The target is a DNA modification methylase from Microbacterium, or possibly one domain of it. The binder is a minibinder, a small single chain of 90 residues. Every structure and every verdict on binding below comes from a computer model; nothing has been measured in the laboratory.

Target sequence: MLAAGALGTAVLLGASGCALISTQATTIQYSPSDGITVSAESGPVQIRNVLIVANEDGSAGNLLGAFVNSTDDNHTVSMEFGEPGSGISETVRVPANTVISLGVDGEEPILLEGIEMLPGSDVPASFQSGDGETILTDVPVLDGEQDYLAPFVPES

Starting binder sequence: GIRRYKHYIEIEYTGKYSPDDIELMKEYAKKYNARSVSMLLVDLDDPDYQVNIPYNAKTGEIKVYENGKYIEVKDIKPGPYKIKYRIALQ

Modelled complex:
Amino acid sequence: MLAAGALGTAVLLGASGCALISTQATTIQYSPSDGITVSAESGPVQIRNVLIVANEDGSAGNLLGAFVNSTDDNHTVSMEFGEPGSGISETVRVPANTVISLGVDGEEPILLEGIEMLPGSDVPASFQSGDGETILTDVPVLDGEQDYLAPFVPES
Amino acid sequence: GIRRYKHYIEIEYTGKYSPDDIELMKEYAKKYNARSVSMLLVDLDDPDYQVNIPYNAKTGEIKVYENGKYIEVKDIKPGPYKIKYRIALQ
């Protein structure tokens, strides 16, 4: 997984310096304006373009997003989705000098279940890595009616 | 522009934020009989600077997250932004 993600990321970065800031790059499948960015105060891992693609009844959703670790240390992003204290917890390990883009280049999206994720709604969430603050925000929930999101609708 | 999906409507444009946009968000909730309306403001020069404003139409609650940190509505900066509303249909 790390080798596949690292190779894909390195090739994209090495091919074009502007590819990282352009969502029109050949591998980017969702619009930057659909997802949210989490404050850099959350830690050394930058978290961008976060969104959930849910099934129609909101019983399951796939987390998408980009996790950028420009530091020389390995980091893990800790996340919780849903109401505080009763949500679901997930982690993403982001090795030194690596970008993990869920749903891209062989990185599977993270399946979320056990909370309500009605399309169009927002899901409360928290994000933290390293010595950063726990940042509380709301993550948008979309569905698969947009062509670029259709592959990410969970099966349940 | 305006895009209509089965479960939500998106309205996107470039402009400055003003307090009237909070009232517009509530008007969208009424017009479309929405569960919620969320306004996302993305700085035109710094896409990492965002203000996310979910509005719960059932409870009337508005939350404002400046880069993921709570702020008061009165402290929202005018921009300019790419502005997107997401209107969650019943």

In the modelled complex, the starting binder lays its strands and several loops against the target. Much of the contact is polar. On the binder, K63 forms a salt bridge with the target's D138, K84 with D34, R86 with D122, K69 with E41 and E133, and D48 with R48. Y8 on strand 2 rests against the target's P119, G120, L142 and D143, while Y65 on strand 5 covers L136, T137 and D138. R35 on strand 3 lies against the target's L118 and hydrogen-bonds to S121 and to the backbone of P119. One awkward feature is E10, a binder acid close to the target's D34, also an acid.

Each trial changes the parent sequence, the best design so far, which at first is the starting design.

## Trial 1: E12L/L40N/A88L

The trial makes three changes in the binder. E12, on strand 2, only grazes the target's S33. L40, on strand 3, sits against I36, and A88, on strand 6, sits against G120.

The prediction is that E12L/L40N/A88L in the binder weakens binding to the target. L12 has no lasting contact, and N40 gives up I36 for a slight touch on S33. L88 reaches both G120 and S121, yet the binder's R35 loses its contacts with L118, P119 and S121. Losing those hydrogen bonds is a plausible cost, though the three changes cannot be separated. The parent sequence stays as it was.

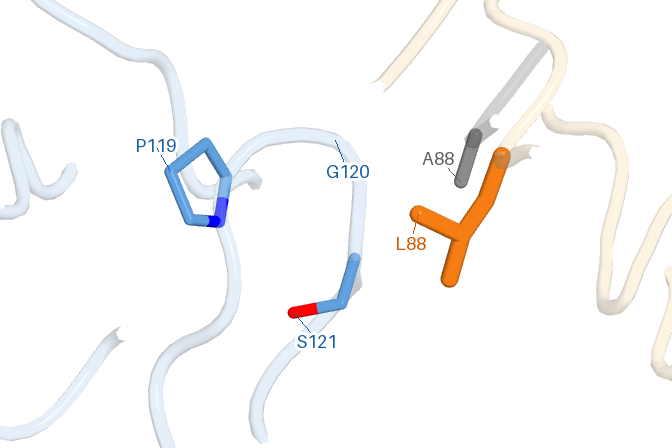
Close-up of A88L near the target's P119, G120 and S121, with the old side chain in gray, the new one in orange and the target's residues in blue. Only one of the repeated predictions is pictured each time, with dashes for its possible hydrogen bonds; the discussion ignores those that don't recur across predictions.

## Trial 2: Y5W/H7R/L40H

Y5 and H7 are in a binder loop, Y5 against the target's E145 and Q146 and H7 against P119. L40 again starts against I36.

Y5W/H7R/L40H is predicted to leave the binder a far stronger binder. W5 keeps the contacts of Y5. R7 stays against P119 and adds a hydrogen bond to the backbone of the target's E56. H40 leaves I36 and both touches S33 and hydrogen-bonds to its backbone. Some contacts elsewhere disappear, including the salt bridge from the binder's K6 to E56. The new polar contacts at 7 and 40 probably help, but their shares are unknown. All three changes carry forward into a new parent sequence.

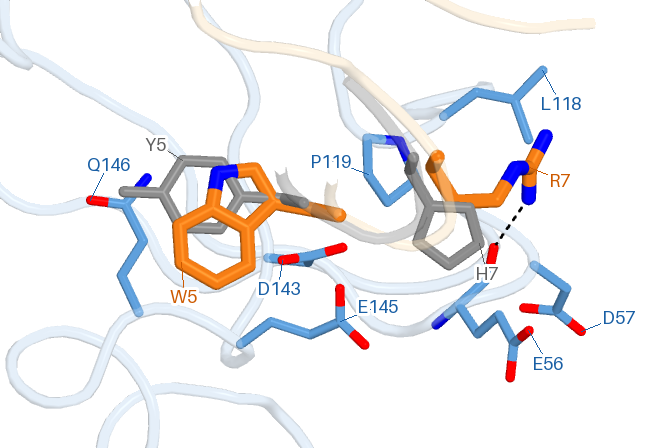
Close-up of H7R and Y5W near the target's E56, D57, L118, P119, D143, E145 and Q146.

## Trial 3: W5L/R7M/R86N

Two changes revisit the loop: W5 lies against the target's E145 and Q146, and R7 holds E56 and P119. The third is on strand 6, where R86 hydrogen-bonds to the backbone of G120, lies against G120 and P140, and forms a salt bridge with D122.

The binding outlook for W5L/R7M/R86N is likely negative, by a wide margin. L5 keeps only E145, M7 keeps only P119, and N86 merely brushes G120 and L142. The binder's K6 regains its salt bridge with E56, but S38 loses its hydrogen bond to D122. Asparagine carries no charge to pair with D122, which may account for part of the loss. The parent sequence is unchanged.

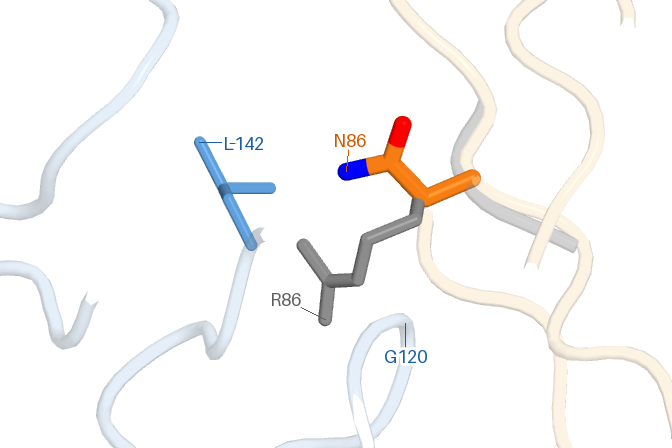
Close-up of R86N near the target's G120 and L142, with the old binder laid onto the new pose.

## Trial 4: N67H/G68S/A88S

N67 and G68 share a binder loop that runs lightly along the target's T37, V38 and S39, with G68 also near I135. A88 rests on G120.

The interface of the N67H/G68S/A88S variant is likely far worse than that of the parent sequence. H67 is left with a faint touch on S39. S68, by contrast, hydrogen-bonds to the backbone of T37 and S39 and sits against V38 and S39, while S88 stays on G120. Farther off, the binder's K6, N52 and P54 lose packing against E145, I36 and D138 respectively. The local gains do not explain so large a predicted drop, and its cause remains open. The parent sequence stands.

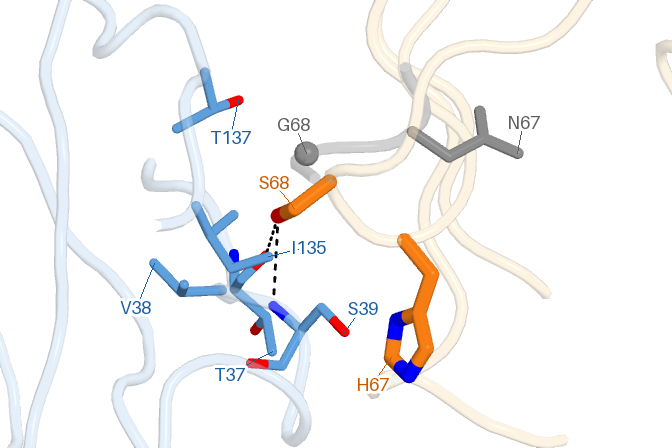
Close-up of G68S and N67H near the target's T37, V38, S39, I135 and T137.

## Trial 5: S36E/S38T/K69R

On strand 3, S36 skims the target's G120, S121 and D122, and S38 hydrogen-bonds to D122. In a loop, K69 forms a salt bridge with E41.

The S36E/S38T/K69R variant's grip on the target is predicted to be far looser than before. E36 gains contact and a hydrogen bond with S121, but its negative charge now sits close to D122. T38 loses the hydrogen bond to D122. R69 bridges both E41 and E133. Repulsion between E36 and D122 is a reasonable suspect, though the changes were made together. The parent sequence remains.

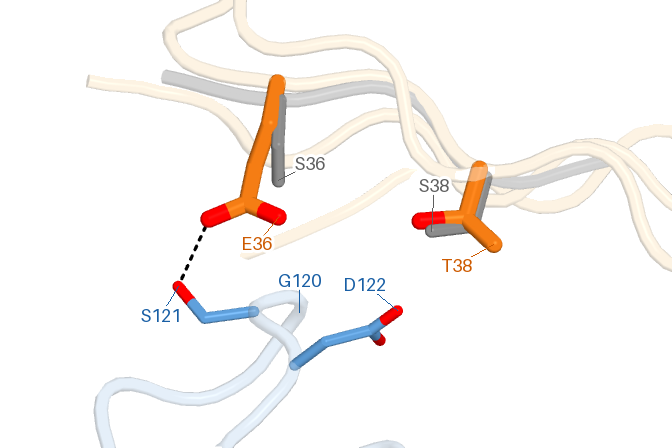
Close-up of S36E and S38T near the target's G120, S121 and D122.

## Trial 6: R35N

This is a single change. R35, on strand 3, lies along the target's L118 and hydrogen-bonds to the backbone of P119.

By the model's reckoning, the R35N variant is a much weaker binder than the parent sequence. N35 keeps no lasting contact with the target. Nearby, the binder's K6 bridges to E56 and R7 now touches it, without making up the loss. The shorter, uncharged side chain probably cannot replace what arginine provides, and here no other change shares the blame. The parent sequence is kept.

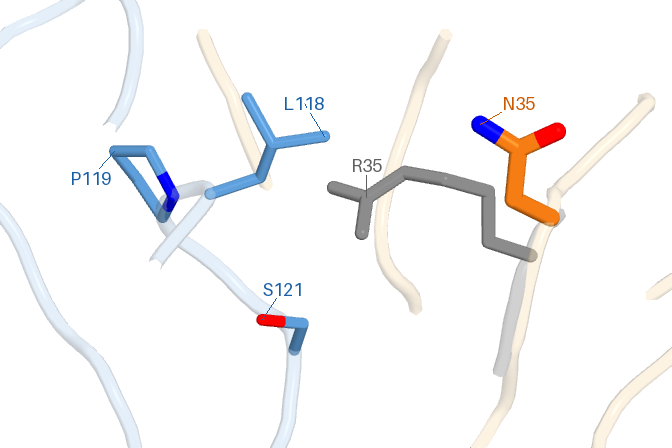
Close-up of R35N near the target's L118, P119 and S121.

## Trial 7: Y8Q/R35I/S38L

Y8, on strand 2, lies against the target's P119, G120, L142 and D143, with hydrogen bonds to Q146 and to the backbone of D143. R35 holds L118 and P119, and S38 hydrogen-bonds to D122.

The prediction is that Y8Q/R35I/S38L in the binder greatly weakens binding to the target. The model settles on no reliable placement for this variant, so its new contacts cannot be read. Isoleucine and leucine side chains cannot form hydrogen bonds, and glutamine lacks an aromatic ring, so several kinds of contact may go at once. The parent sequence does not change.

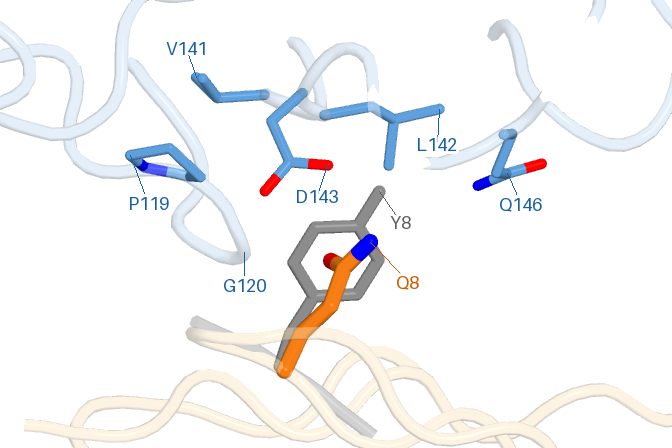
Close-up of Y8Q, laid onto the earlier design's pose, near the target's P119, G120, V141, L142, D143 and Q146.

## Trial 8: R7K/P54H/I76P

R7 hydrogen-bonds to the backbone of the target's E56 and touches P119. P54, on strand 4, rests against D138. I76, in a loop, has no lasting contact with the target.

R7K/P54H/I76P is predicted to leave the binder a far weaker binder. Again no trustworthy arrangement emerges, so there are no contacts to compare. Lysine keeps the positive charge at 7, so loss of charge there cannot be the reason; which change does the harm is unclear. The parent sequence holds.

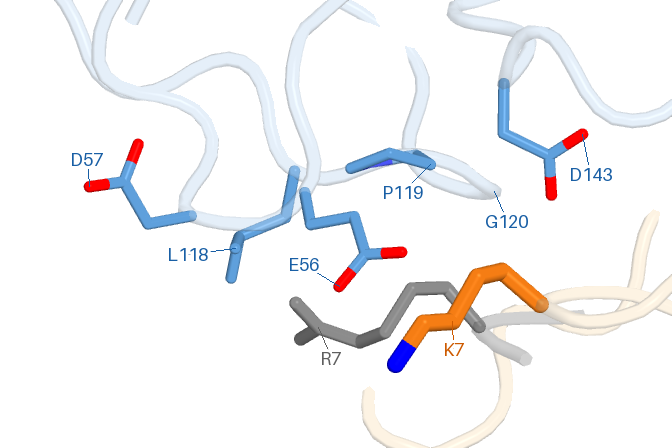
Close-up of R7K near the target's E56, D57, L118, P119, G120 and D143.

## Trial 9: E10A/S36A/R86L

E10, on strand 2, hydrogen-bonds to the target's Q146 but sits near the like-charged D34. S36 skims G120, S121 and D122. R86 holds G120, P140 and D122.

The binding outlook for E10A/S36A/R86L is likely negative, and strongly so. The variant's position on the target is too uncertain to interpret. Leucine can neither hydrogen-bond through its side chain nor pair with D122, so R86L is a plausible contributor, though not an isolated one. The parent sequence stays in place.

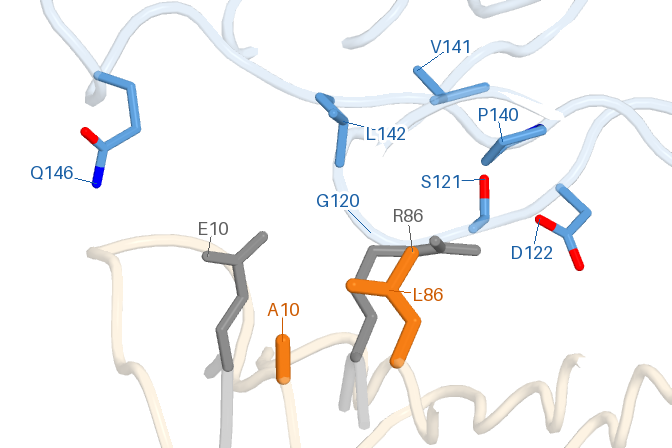
Close-up of R86L and E10A near the target's G120, S121, D122, P140, V141, L142 and Q146.

## Trial 10: K69R/Y70L/K84A

K69 forms a salt bridge with the target's E41, and its loop neighbor Y70 grazes L136. On strand 6, K84 forms a salt bridge with D34.

The interface of the K69R/Y70L/K84A variant is likely far worse than that of the parent sequence. R69 keeps the bridge to E41, L70 has no lasting contact, and A84 touches S33 but has lost D34. Other binder residues gain contacts: K6 with E56, and H40 and V42 with P32. Losing the charge pair with D34 is the clearest deficit, though the trial does not isolate it. The parent sequence is retained.

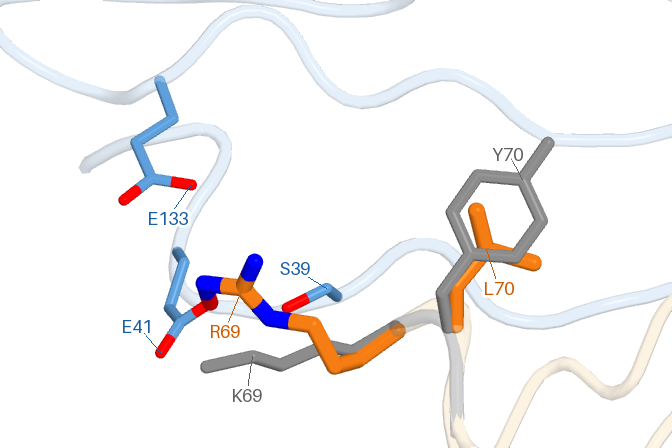
Close-up of K69R and Y70L near the target's S39, E41 and E133, with the old binder laid onto the new pose.

## Trial 11: R35Q

Position 35 is changed alone once more. R35 still lies along the target's L118 and hydrogen-bonds to the backbone of P119.

The R35Q variant's grip on the target is predicted to be far looser than before. Q35 only brushes L118, and the hydrogen bond to P119 is gone, while the binder's K6 gains a salt bridge with E56. Glutamine is polar but shorter than arginine and uncharged, which suggests that polarity alone is not enough here. The parent sequence carries on.

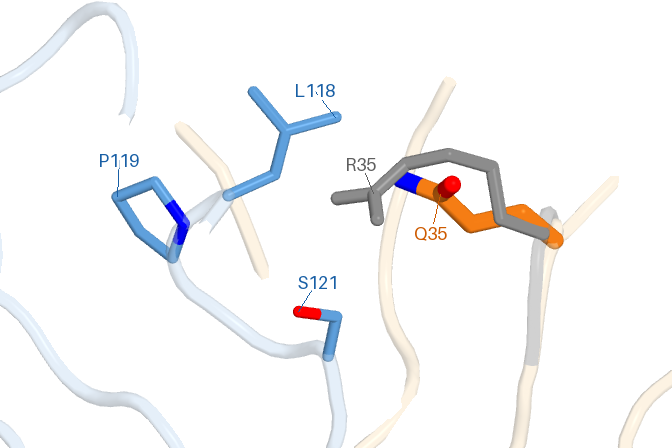
Close-up of R35Q near the target's L118, P119 and S121.

## Trial 12: Y8T/G68T/A88Q

Y8 has the broad contacts described in Trial 7. G68 lightly meets the target's T37, V38, S39 and I135, and A88 rests on G120.

By the model's reckoning, the Y8T/G68T/A88Q variant is a much weaker binder than the parent sequence. No dependable pose is available, so the new contacts are unknown. Threonine is small and has no aromatic ring to cover the surface Y8 covers, a likely but unproven part of the loss. The parent sequence is still the one to beat.

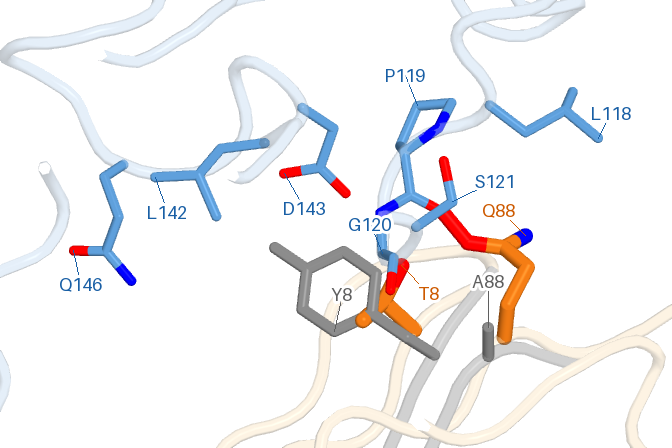
Close-up of Y8T and A88Q near the target's L118, P119, G120, S121, L142, D143 and Q146.

## Trial 13: W5Y/R7H/H40K

W5 lies against the target's E145 and Q146. R7 holds E56 and P119, and H40 touches S33 and hydrogen-bonds to its backbone.

The prediction is that W5Y/R7H/H40K in the binder greatly weakens binding to the target. Y5 keeps both of W5's contacts. H7 touches P119 and D143 but loses the hydrogen bond to E56, and K40 swaps S33 for a hydrogen bond to the backbone of G35. The lost contacts at 7 and 40 are the likelier sources of harm. The parent sequence remains that of Trial 2.

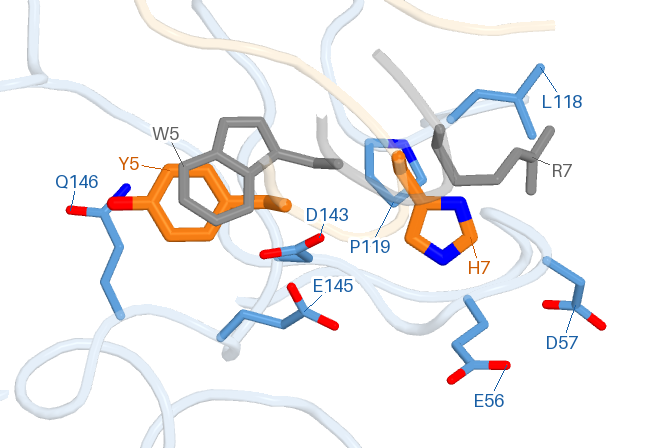
Close-up of R7H and W5Y near the target's E56, D57, L118, P119, D143, E145 and Q146.

## Trial 14: Q50E

This is a single change on strand 4, where Q50 makes only slight contact with the target's P32, G35 and T37.

Q50E is predicted to leave the binder a stronger binder. E50 sits against I36 and T37 and hydrogen-bonds to the backbone of T37. Firmer contact probably explains the gain; no salt bridge appears, so the new charge has no obvious partner. Q50E joins the parent sequence.

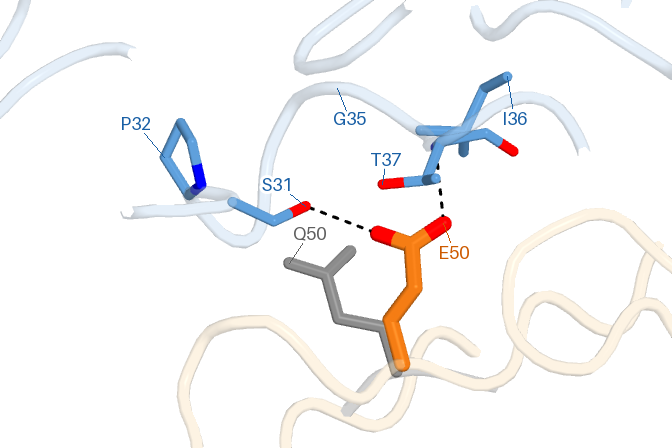
Close-up of Q50E near the target's S31, P32, G35, I36 and T37.

## Trial 15: W5Y/E10I/L24E

W5 lies against the target's E145 and Q146. E10 sits near D34, acid beside acid. L24, on helix 1, has no lasting contact with the target.

The binding outlook for W5Y/E10I/L24E is likely positive. Y5 keeps both contacts of W5, while I10 and E24 make no lasting ones. The binder's Y8 gains a hydrogen bond to D143. Removing the like charge near D34 may help, but the contacts do not show what L24E contributes, and the three effects cannot be divided. All three changes carry forward.

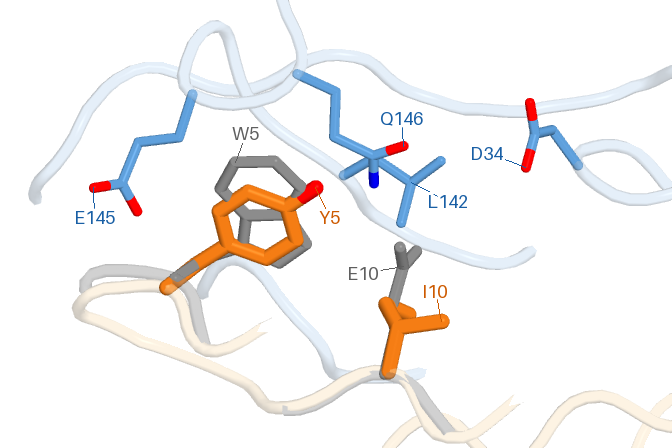
Close-up of W5Y and E10I near the target's D34, L142, E145 and Q146.

## The final design

The parent sequence after Trial 15 is the best of the series, predicted to bind far better than the starting design.

Final binder sequence: GIRRYKRYIIIEYTGKYSPDDIEEMKEYAKKYNARSVSMHLVDLDDPDYEVNIPYNAKTGEIKVYENGKYIEVKDIKPGPYKIKYRIALQ

It differs from the start by H7R, E10I, L24E, L40H and Q50E; position 5 is tyrosine again.

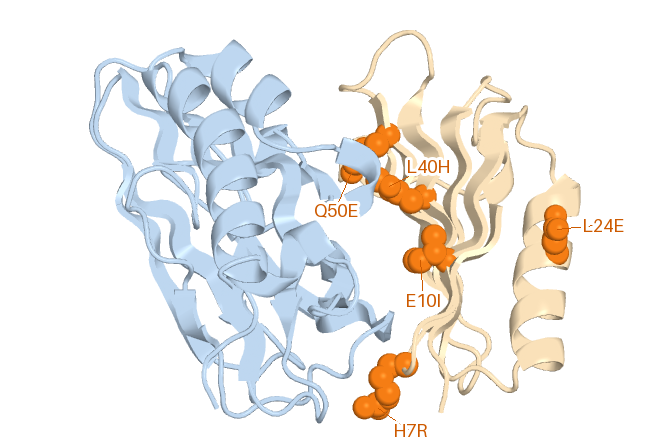
The whole final complex, with the target in pale blue, the binder in pale orange, and the side chains that differ from the start as orange spheres.

## What this target wants from a binder

The predictions favor a binder that meets the target's acidic residues with positive charge. R86 pairs with D122, K84 with D34, K63 with D138 and K69 with E41. Replacing R86 or K84 with an uncharged residue features only in losing trials, always alongside other changes. K63 was never varied, and arginine at 69 keeps the E41 bridge, so its own effect is unresolved.

The firmest lesson is R35: asparagine and glutamine, each tried alone, are both predicted to be far worse. Keep arginine there, against L118 and P119.

At position 8, the predictions favor a tyrosine, which combines an aromatic face with hydrogen bonding. At 5, either tyrosine or tryptophan covers E145 and Q146. Arginine at 7 and histidine at 40 arrived together in a large predicted gain, and later replacements at both fared badly, though never alone. Glutamate at 50 has direct support as a single change.

Avoid adding negative charge near D122 or D34. Be wary, too, of altering G68 or A88: every trial that did so lost, but always in company, so the blame there is unsettled. A new contact is no guarantee either, since several losing variants gained some while giving up others.